Student: The target is a bacterial DUF3237 domain-containing protein: MKEVLTIRVAITDCLEVKGKSECARMILFDGTCDCEYFKGKVLPGGVDTQKDLAGKETMLSARYILEGQDSEGQNCRIFIENNGQVDKNGQISAIPHIITDSNALSFLENAELKSTVEGIEGGVLVHIFLMS

The starting binder is a 78-residue minibinder: DLEEEIEELERELNPEEERQASALMKFYMIIFRNAARNNGGGDDDEDAEEEYRRKMREYYLEFIKRIIKRRRERERRQ

Where do they meet?

Tutor: The binder's second helix lies across target strands bearing Ile11, Ile27, Val86 and Ile92, while its third meets the target loop around Glu121. Every structure and outcome here is a prediction, with no binding measurements behind it. Each variant is compared with the incumbent, the best design so far.

Student: Binder Asn34 hydrogen-bonds to target Ile92's backbone, and Tyr59 rests on target residues 119–121. Does Asn34Leu/Tyr59Asn make a better binder?

Tutor: Yes, by prediction, and it becomes the incumbent. The binder shifts, Leu34 finds no steady partner, and Asn59 hydrogen-bonds to target Gly119's backbone. That bond may help, though neither mutation is tested alone.

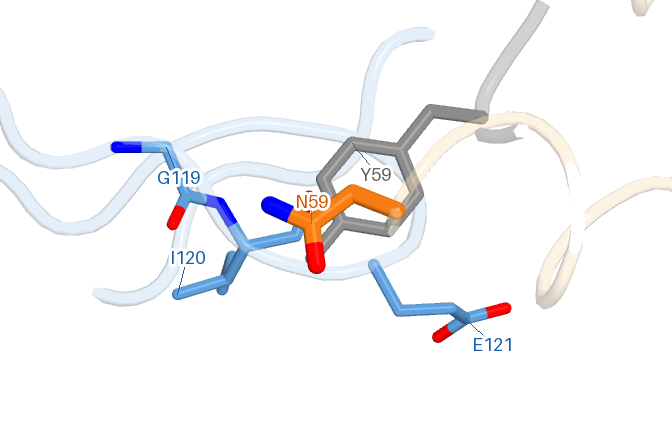
Tyr59Asn beside target residues 119–121, with the old side chain gray, the new orange and target residues blue. These views use one predicted model apiece and draw its polar contacts as dashes; the text counts only contacts that most of the models share.

Student: Binder Phe27 sits against target Ile11, Ile27 and Val124, and Met56 against target Gly119. Should I worry about Phe27Met/Met56Asn?

Tutor: Yes, binding is predicted to worsen sharply, with no reliable docking. That hydrophobic patch may need a rigid ring, but Asn56 could also be responsible.

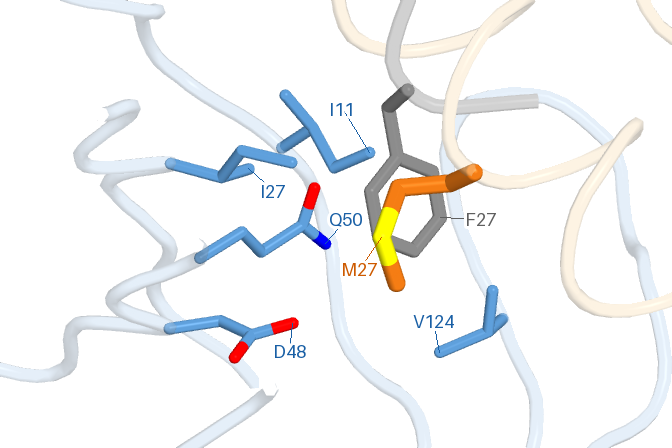
Phe27Met near target Ile11, Ile27 and Val124.

Student: Binder Tyr28 hydrogen-bonds to the target loop's backbone. Ile31, Met56 and Arg66 meet target Ile92, Gly119 and Glu121, respectively. Does Tyr28His/Ile31Val/Met56Tyr/Arg66Tyr reduce the hold?

Tutor: Yes, the modelled hold is greatly reduced, and placement becomes uncertain. Removing both Tyr28's hydroxyl and Arg66's salt bridge plausibly loosens the loop contact.

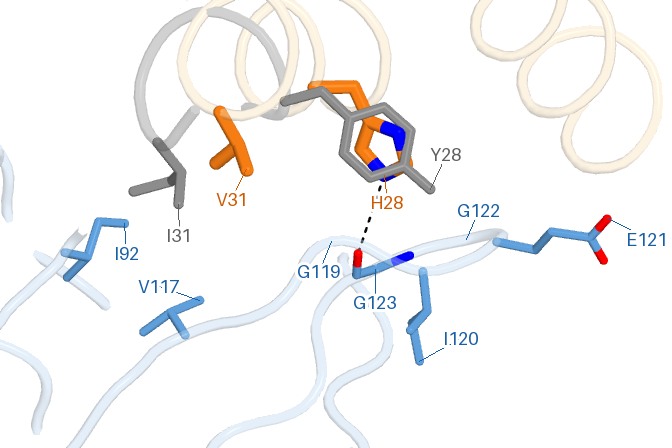
Tyr28His/Ile31Val near target Ile92 and residues 119–123.

Student: Binder Ile31 touches target Ile92, Glu49 has no steady partner, Glu62 grazes target Glu121, and Phe63 covers target Glu121 and Gly122. Does Ile31Leu/Glu49Leu/Glu62Gln/Phe63Tyr improve or worsen binding?

Tutor: It improves predicted binding, and all four are kept. The binder repositions: Leu31 brushes target Val124, Leu49 stays free, Gln62 settles against Glu121, and Tyr63 keeps the same neighbours. The credit cannot be divided.

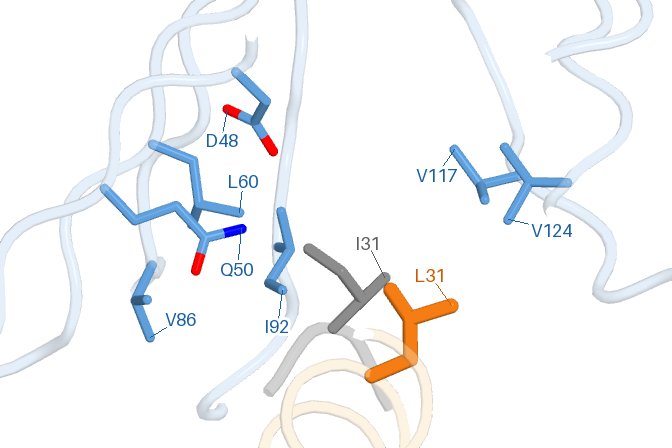
Ile31Leu near target Ile92, Val117 and Val124.

Student: Binder Leu31 only brushes target Val124. Which way does Leu31Phe shift affinity?

Tutor: Steeply downward, in the prediction. Phe31 reaches target Ile92, but binder Lys26 loses its salt bridge to target Glu16, and Tyr28 its bond to target Gly123. The ring may be too bulky here.

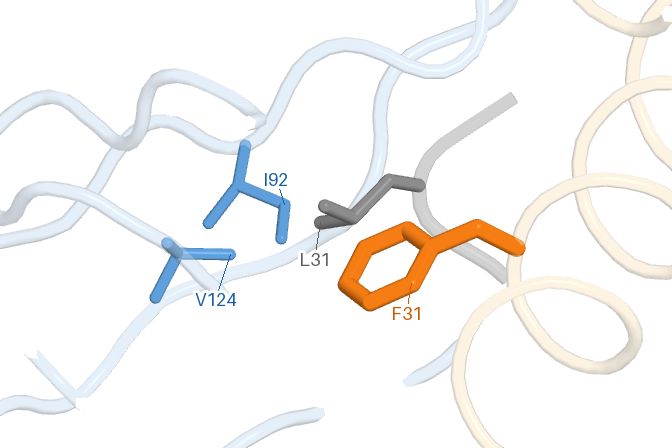
Leu31Phe near target Ile92 and Val124.

Student: Binder Asn38 skims target Asn89 and Gly90, while Gly41 has no lasting contact. Good or bad for binding: Asn38Ala/Gly41Gln?

Tutor: Good, as modelled, so this is the new incumbent. Ala38 lightly touches target residues 87–90, Gln41 stays free, and Lys26's salt bridge disappears. The contacts don't explain the gain, though alanine generally favours helices.

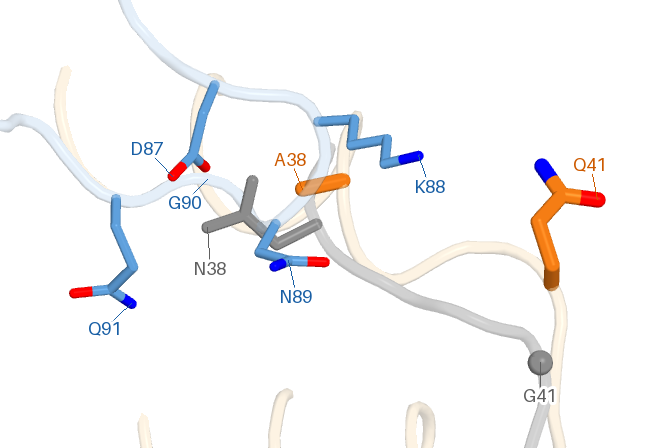
Asn38Ala/Gly41Gln, with target residues 87–91.

Student: Binder Asp45 has no steady target partner. Does Asp45Pro make a better binder?

Tutor: No, it is predicted to be about the same, so Asp45 stays. Proline makes no contact either, which probably explains the tolerance.

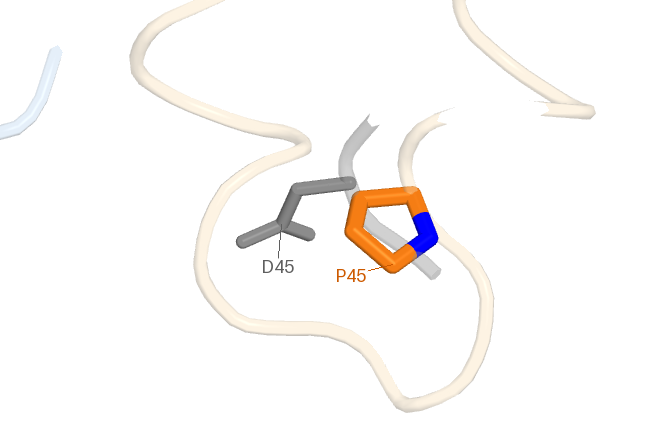
Asp45Pro, with no target residue close enough to draw.

Student: Binder Lys26 touches target Cys14, Ile30 touches target Arg25, Arg33 pairs with target Asp52, and Arg72 is free. Could Lys26Arg/Ile30Leu/Arg33Gly/Arg72Lys wreck binding?

Tutor: Yes, predicted binding is far worse. The binder shifts, Arg26 pairs with target Glu16 but nears target Lys18, and Leu30 meets target Val86 as binder Leu34 leaves it. Gly33 and Lys72 engage nothing. The new salt bridge apparently cannot offset the disruption.

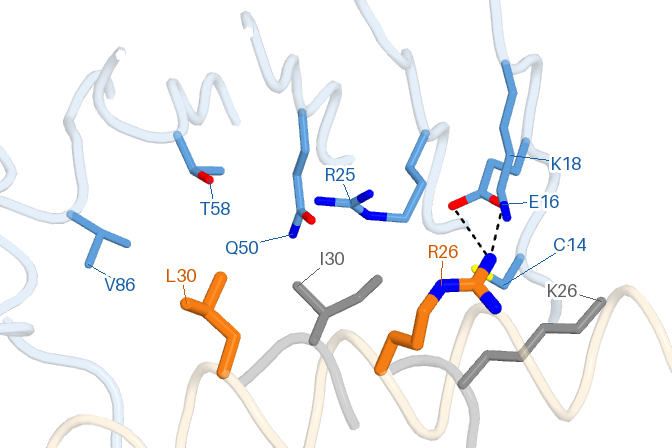
Lys26Arg/Ile30Leu near target Glu16, Lys18, Arg25 and Val86.

Student: Binder Tyr28 bonds to the backbone of target Ile120 and Gly122, and Ala38 skims target residues 87–90. Does Tyr28Trp/Ala38Val weaken the hold?

Tutor: Yes, the computed hold is much weaker, with no dependable arrangement. Tryptophan lacks the hydroxyl, and branched valine suits helices less well, so either could matter.

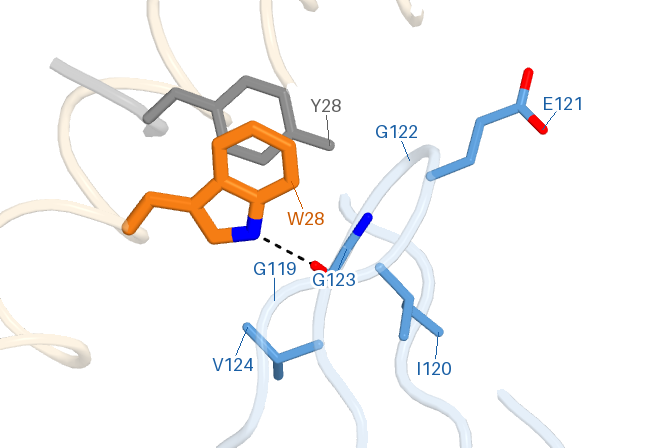
Tyr28Trp beside target residues 119–124.

Student: Binder Ala23 sits against target Asp13, and Tyr63 against target Glu121 and Gly122. Does Ala23Trp/Tyr63His improve or worsen binding?

Tutor: It worsens predicted binding greatly, leaving the docking unresolved. Tryptophan may not fit alanine's space, and histidine may cover the loop less well.

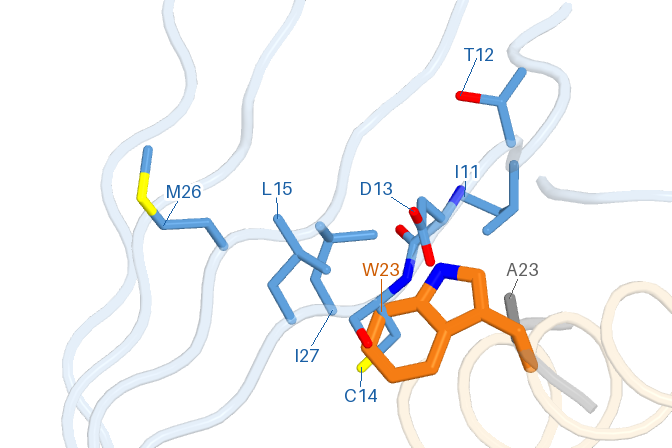
Ala23Trp laid onto the incumbent's pose, near target Asp13 and Cys14.

Student: Binder Leu24 nestles against target Ile11 and Gly122. Which way does Leu24Met move affinity?

Tutor: Predicted affinity falls sharply, and no convincing complex forms. Both residues are hydrophobic, so leucine's branched shape probably matters.

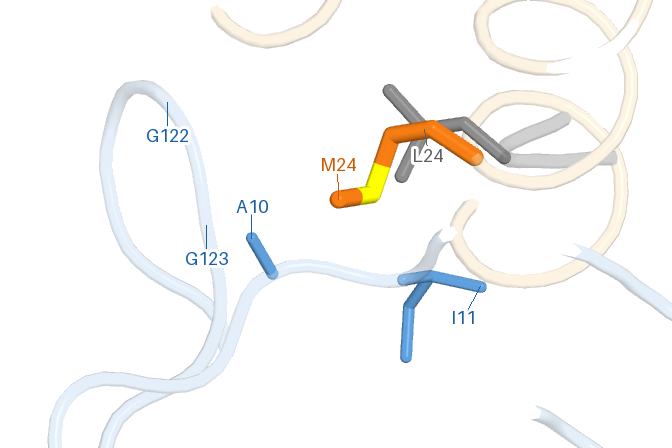
Leu24Met near target Ile11 and Gly122.

Student: Binder Arg19 and Ala23 border target Asp13, Ala38 skims target residues 87–90, and Asn59 touches target Ile120 and Glu121. Is Arg19Asn/Ala23Asn/Ala38Glu/Asn59Phe good or bad?

Tutor: Very bad, as modelled, with no trustworthy placement. Larger residues may crowd three close contacts, and Glu38 could repel target Asp87.

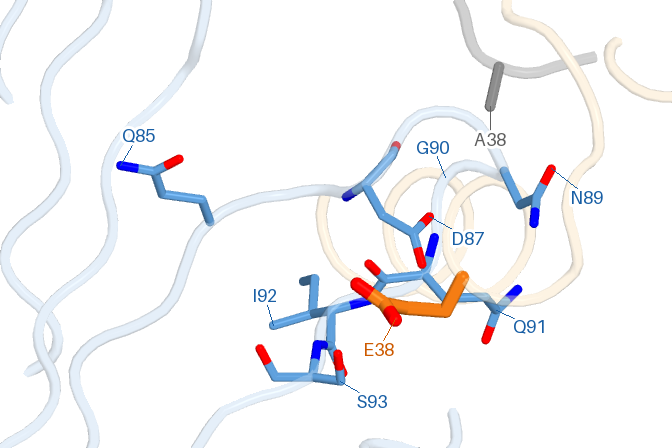
Ala38Glu laid onto the incumbent's pose, near target Asp87 and Asn89.

Student: Binder Arg19 grazes target Asp13, Arg37 grazes target Thr58, and Tyr63 and Arg66 meet target Glu121. Does Arg19Glu/Arg37Lys/Tyr63Phe/Arg66Ile make a better binder?

Tutor: No, a far worse one by prediction, with no settled orientation. Likely contributors are the loss of Arg66's salt bridge and a new negative charge near Asp13.

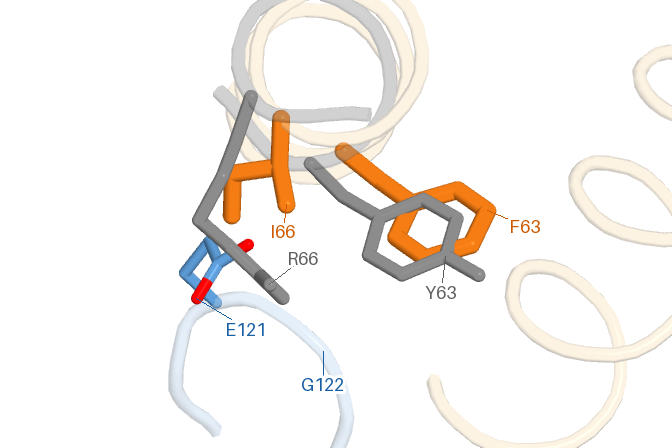
Tyr63Phe/Arg66Ile laid onto the incumbent's pose, beside target Glu121 and Gly122.

Student: Binder Arg33 pairs with target Asp52, despite nearby target Arg25, and Gln62 leans on target Glu121. Should Arg33Gly/Gln62Glu worry me?

Tutor: Yes, binding is expected to worsen. Glu62 keeps its contact, but Gly33 has none. Glycine removes the salt bridge and may loosen the helix.

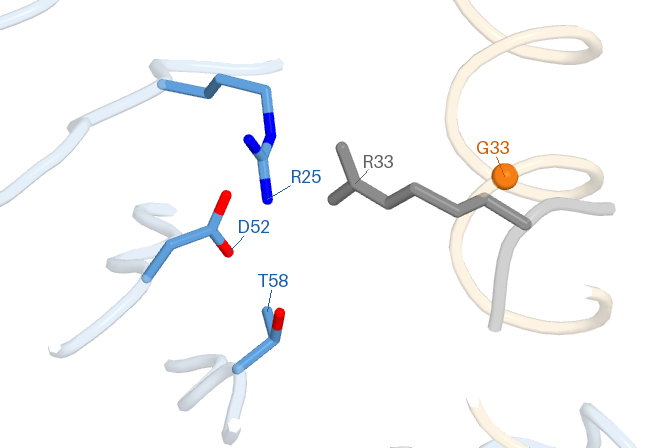
Arg33Gly near target Arg25, Asp52 and Thr58.

Student: With binder Gln62 against target Glu121, does Gln62Glu alone reduce the hold?

Tutor: No, the predicted hold is about unchanged, and the incumbent stays. Glu62 still touches Glu121, so charge seems unimportant at 62. That points to Arg33Gly as the previous variant's problem.

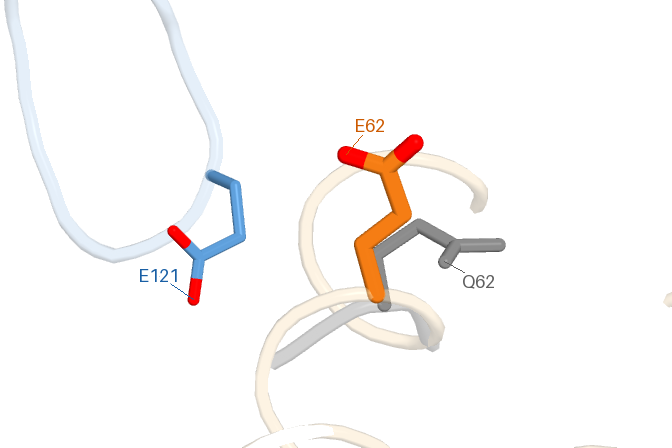
Gln62Glu beside target Glu121.

Student: Binder Asn59 rests on target Ile120 and Glu121. Does Asn59Gln improve or worsen binding?

Tutor: It worsens it greatly, in the model. Gln59 loses steady contact, while binder Leu24 leaves target Ile11 and Gln62 leaves Glu121. One extra methylene apparently spoils the fit.

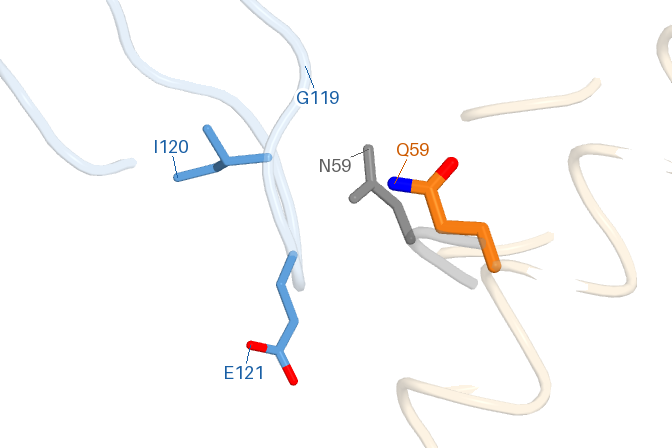
Asn59Gln near target residues 119–121.

Student: Binder Leu34 now lies on target Thr58 and Val86. Which way does Leu34Trp shift affinity?

Tutor: Upward, by prediction, making it the incumbent. Trp34 keeps both partners and adds target Gln50 and Leu60, while binder Arg37 gains a hydrogen bond to target Asp87's backbone. The broad ring probably covers surface that leucine leaves exposed.

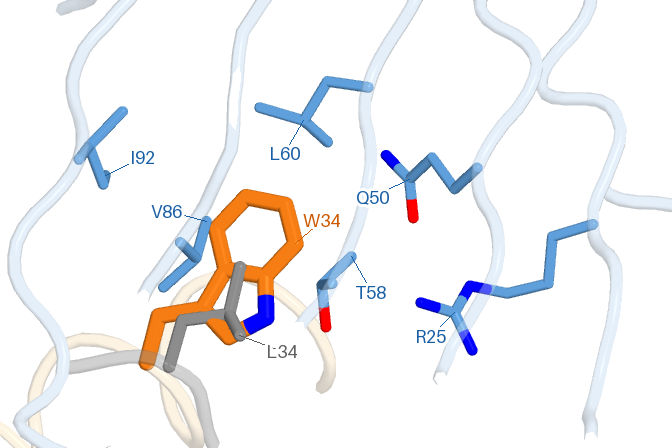
Leu34Trp near target Gln50, Thr58, Leu60 and Val86.

Student: Binder Leu31 still only grazes target Val124. With Trp34 present, is Leu31Phe good or bad?

Tutor: Very bad, as computed. Phe31 contacts target residues 117–119 and Val124, and Tyr28 regains its Gly123 bond, but Arg37 loses its Asp87 bond. The extra bulk may disturb the helix's seating despite the added contact.

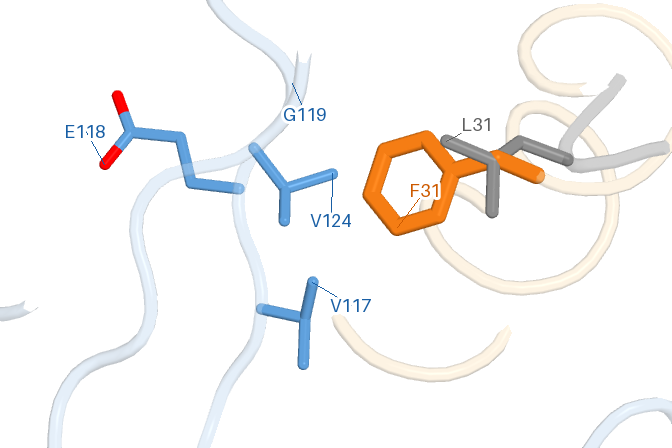
Leu31Phe near target residues 117–119 and Val124.

Student: Which design is best overall?

Tutor: The one carrying Ile31Leu/Asn34Trp/Asn38Ala/Gly41Gln/Glu49Leu/Tyr59Asn/Glu62Gln/Phe63Tyr, predicted to bind far better than the start, with a confidently modelled interface: DLEEEIEELERELNPEEERQASALMKFYMILFRWAARANGQGDDDEDALEEYRRKMRENYLQYIKRIIKRRRERERRQ

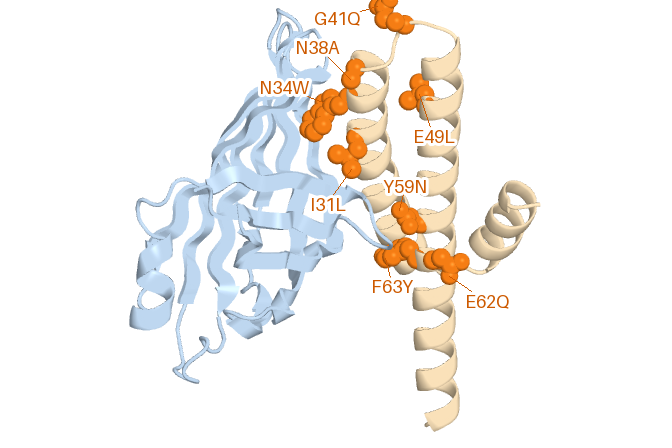
The final complex, with the target pale blue, the binder pale orange and changed side chains as orange spheres.

Student: So what does this target want from a binder?

Tutor: The predictions favour branched Leu24 and aromatic Phe27 around target Ile11, a broad Trp34 over target Leu60 and Val86, and Arg37 reaching target Asp87's backbone. At the target's Glu121 loop, they favour hydrogen-bonding Tyr28, compact Asn59, aromatic Tyr63 and positive Arg66. Of these, only positions 24, 34 and 59 are supported by single mutations.

Binder positions 23 and 38 seem best kept small, while 45 and 62 tolerate the substitutions tried. The predictions argue against methionine at 24, phenylalanine at 31, glycine at 33 and glutamine at 59. Added bulk appears to pay only where the target has room for it.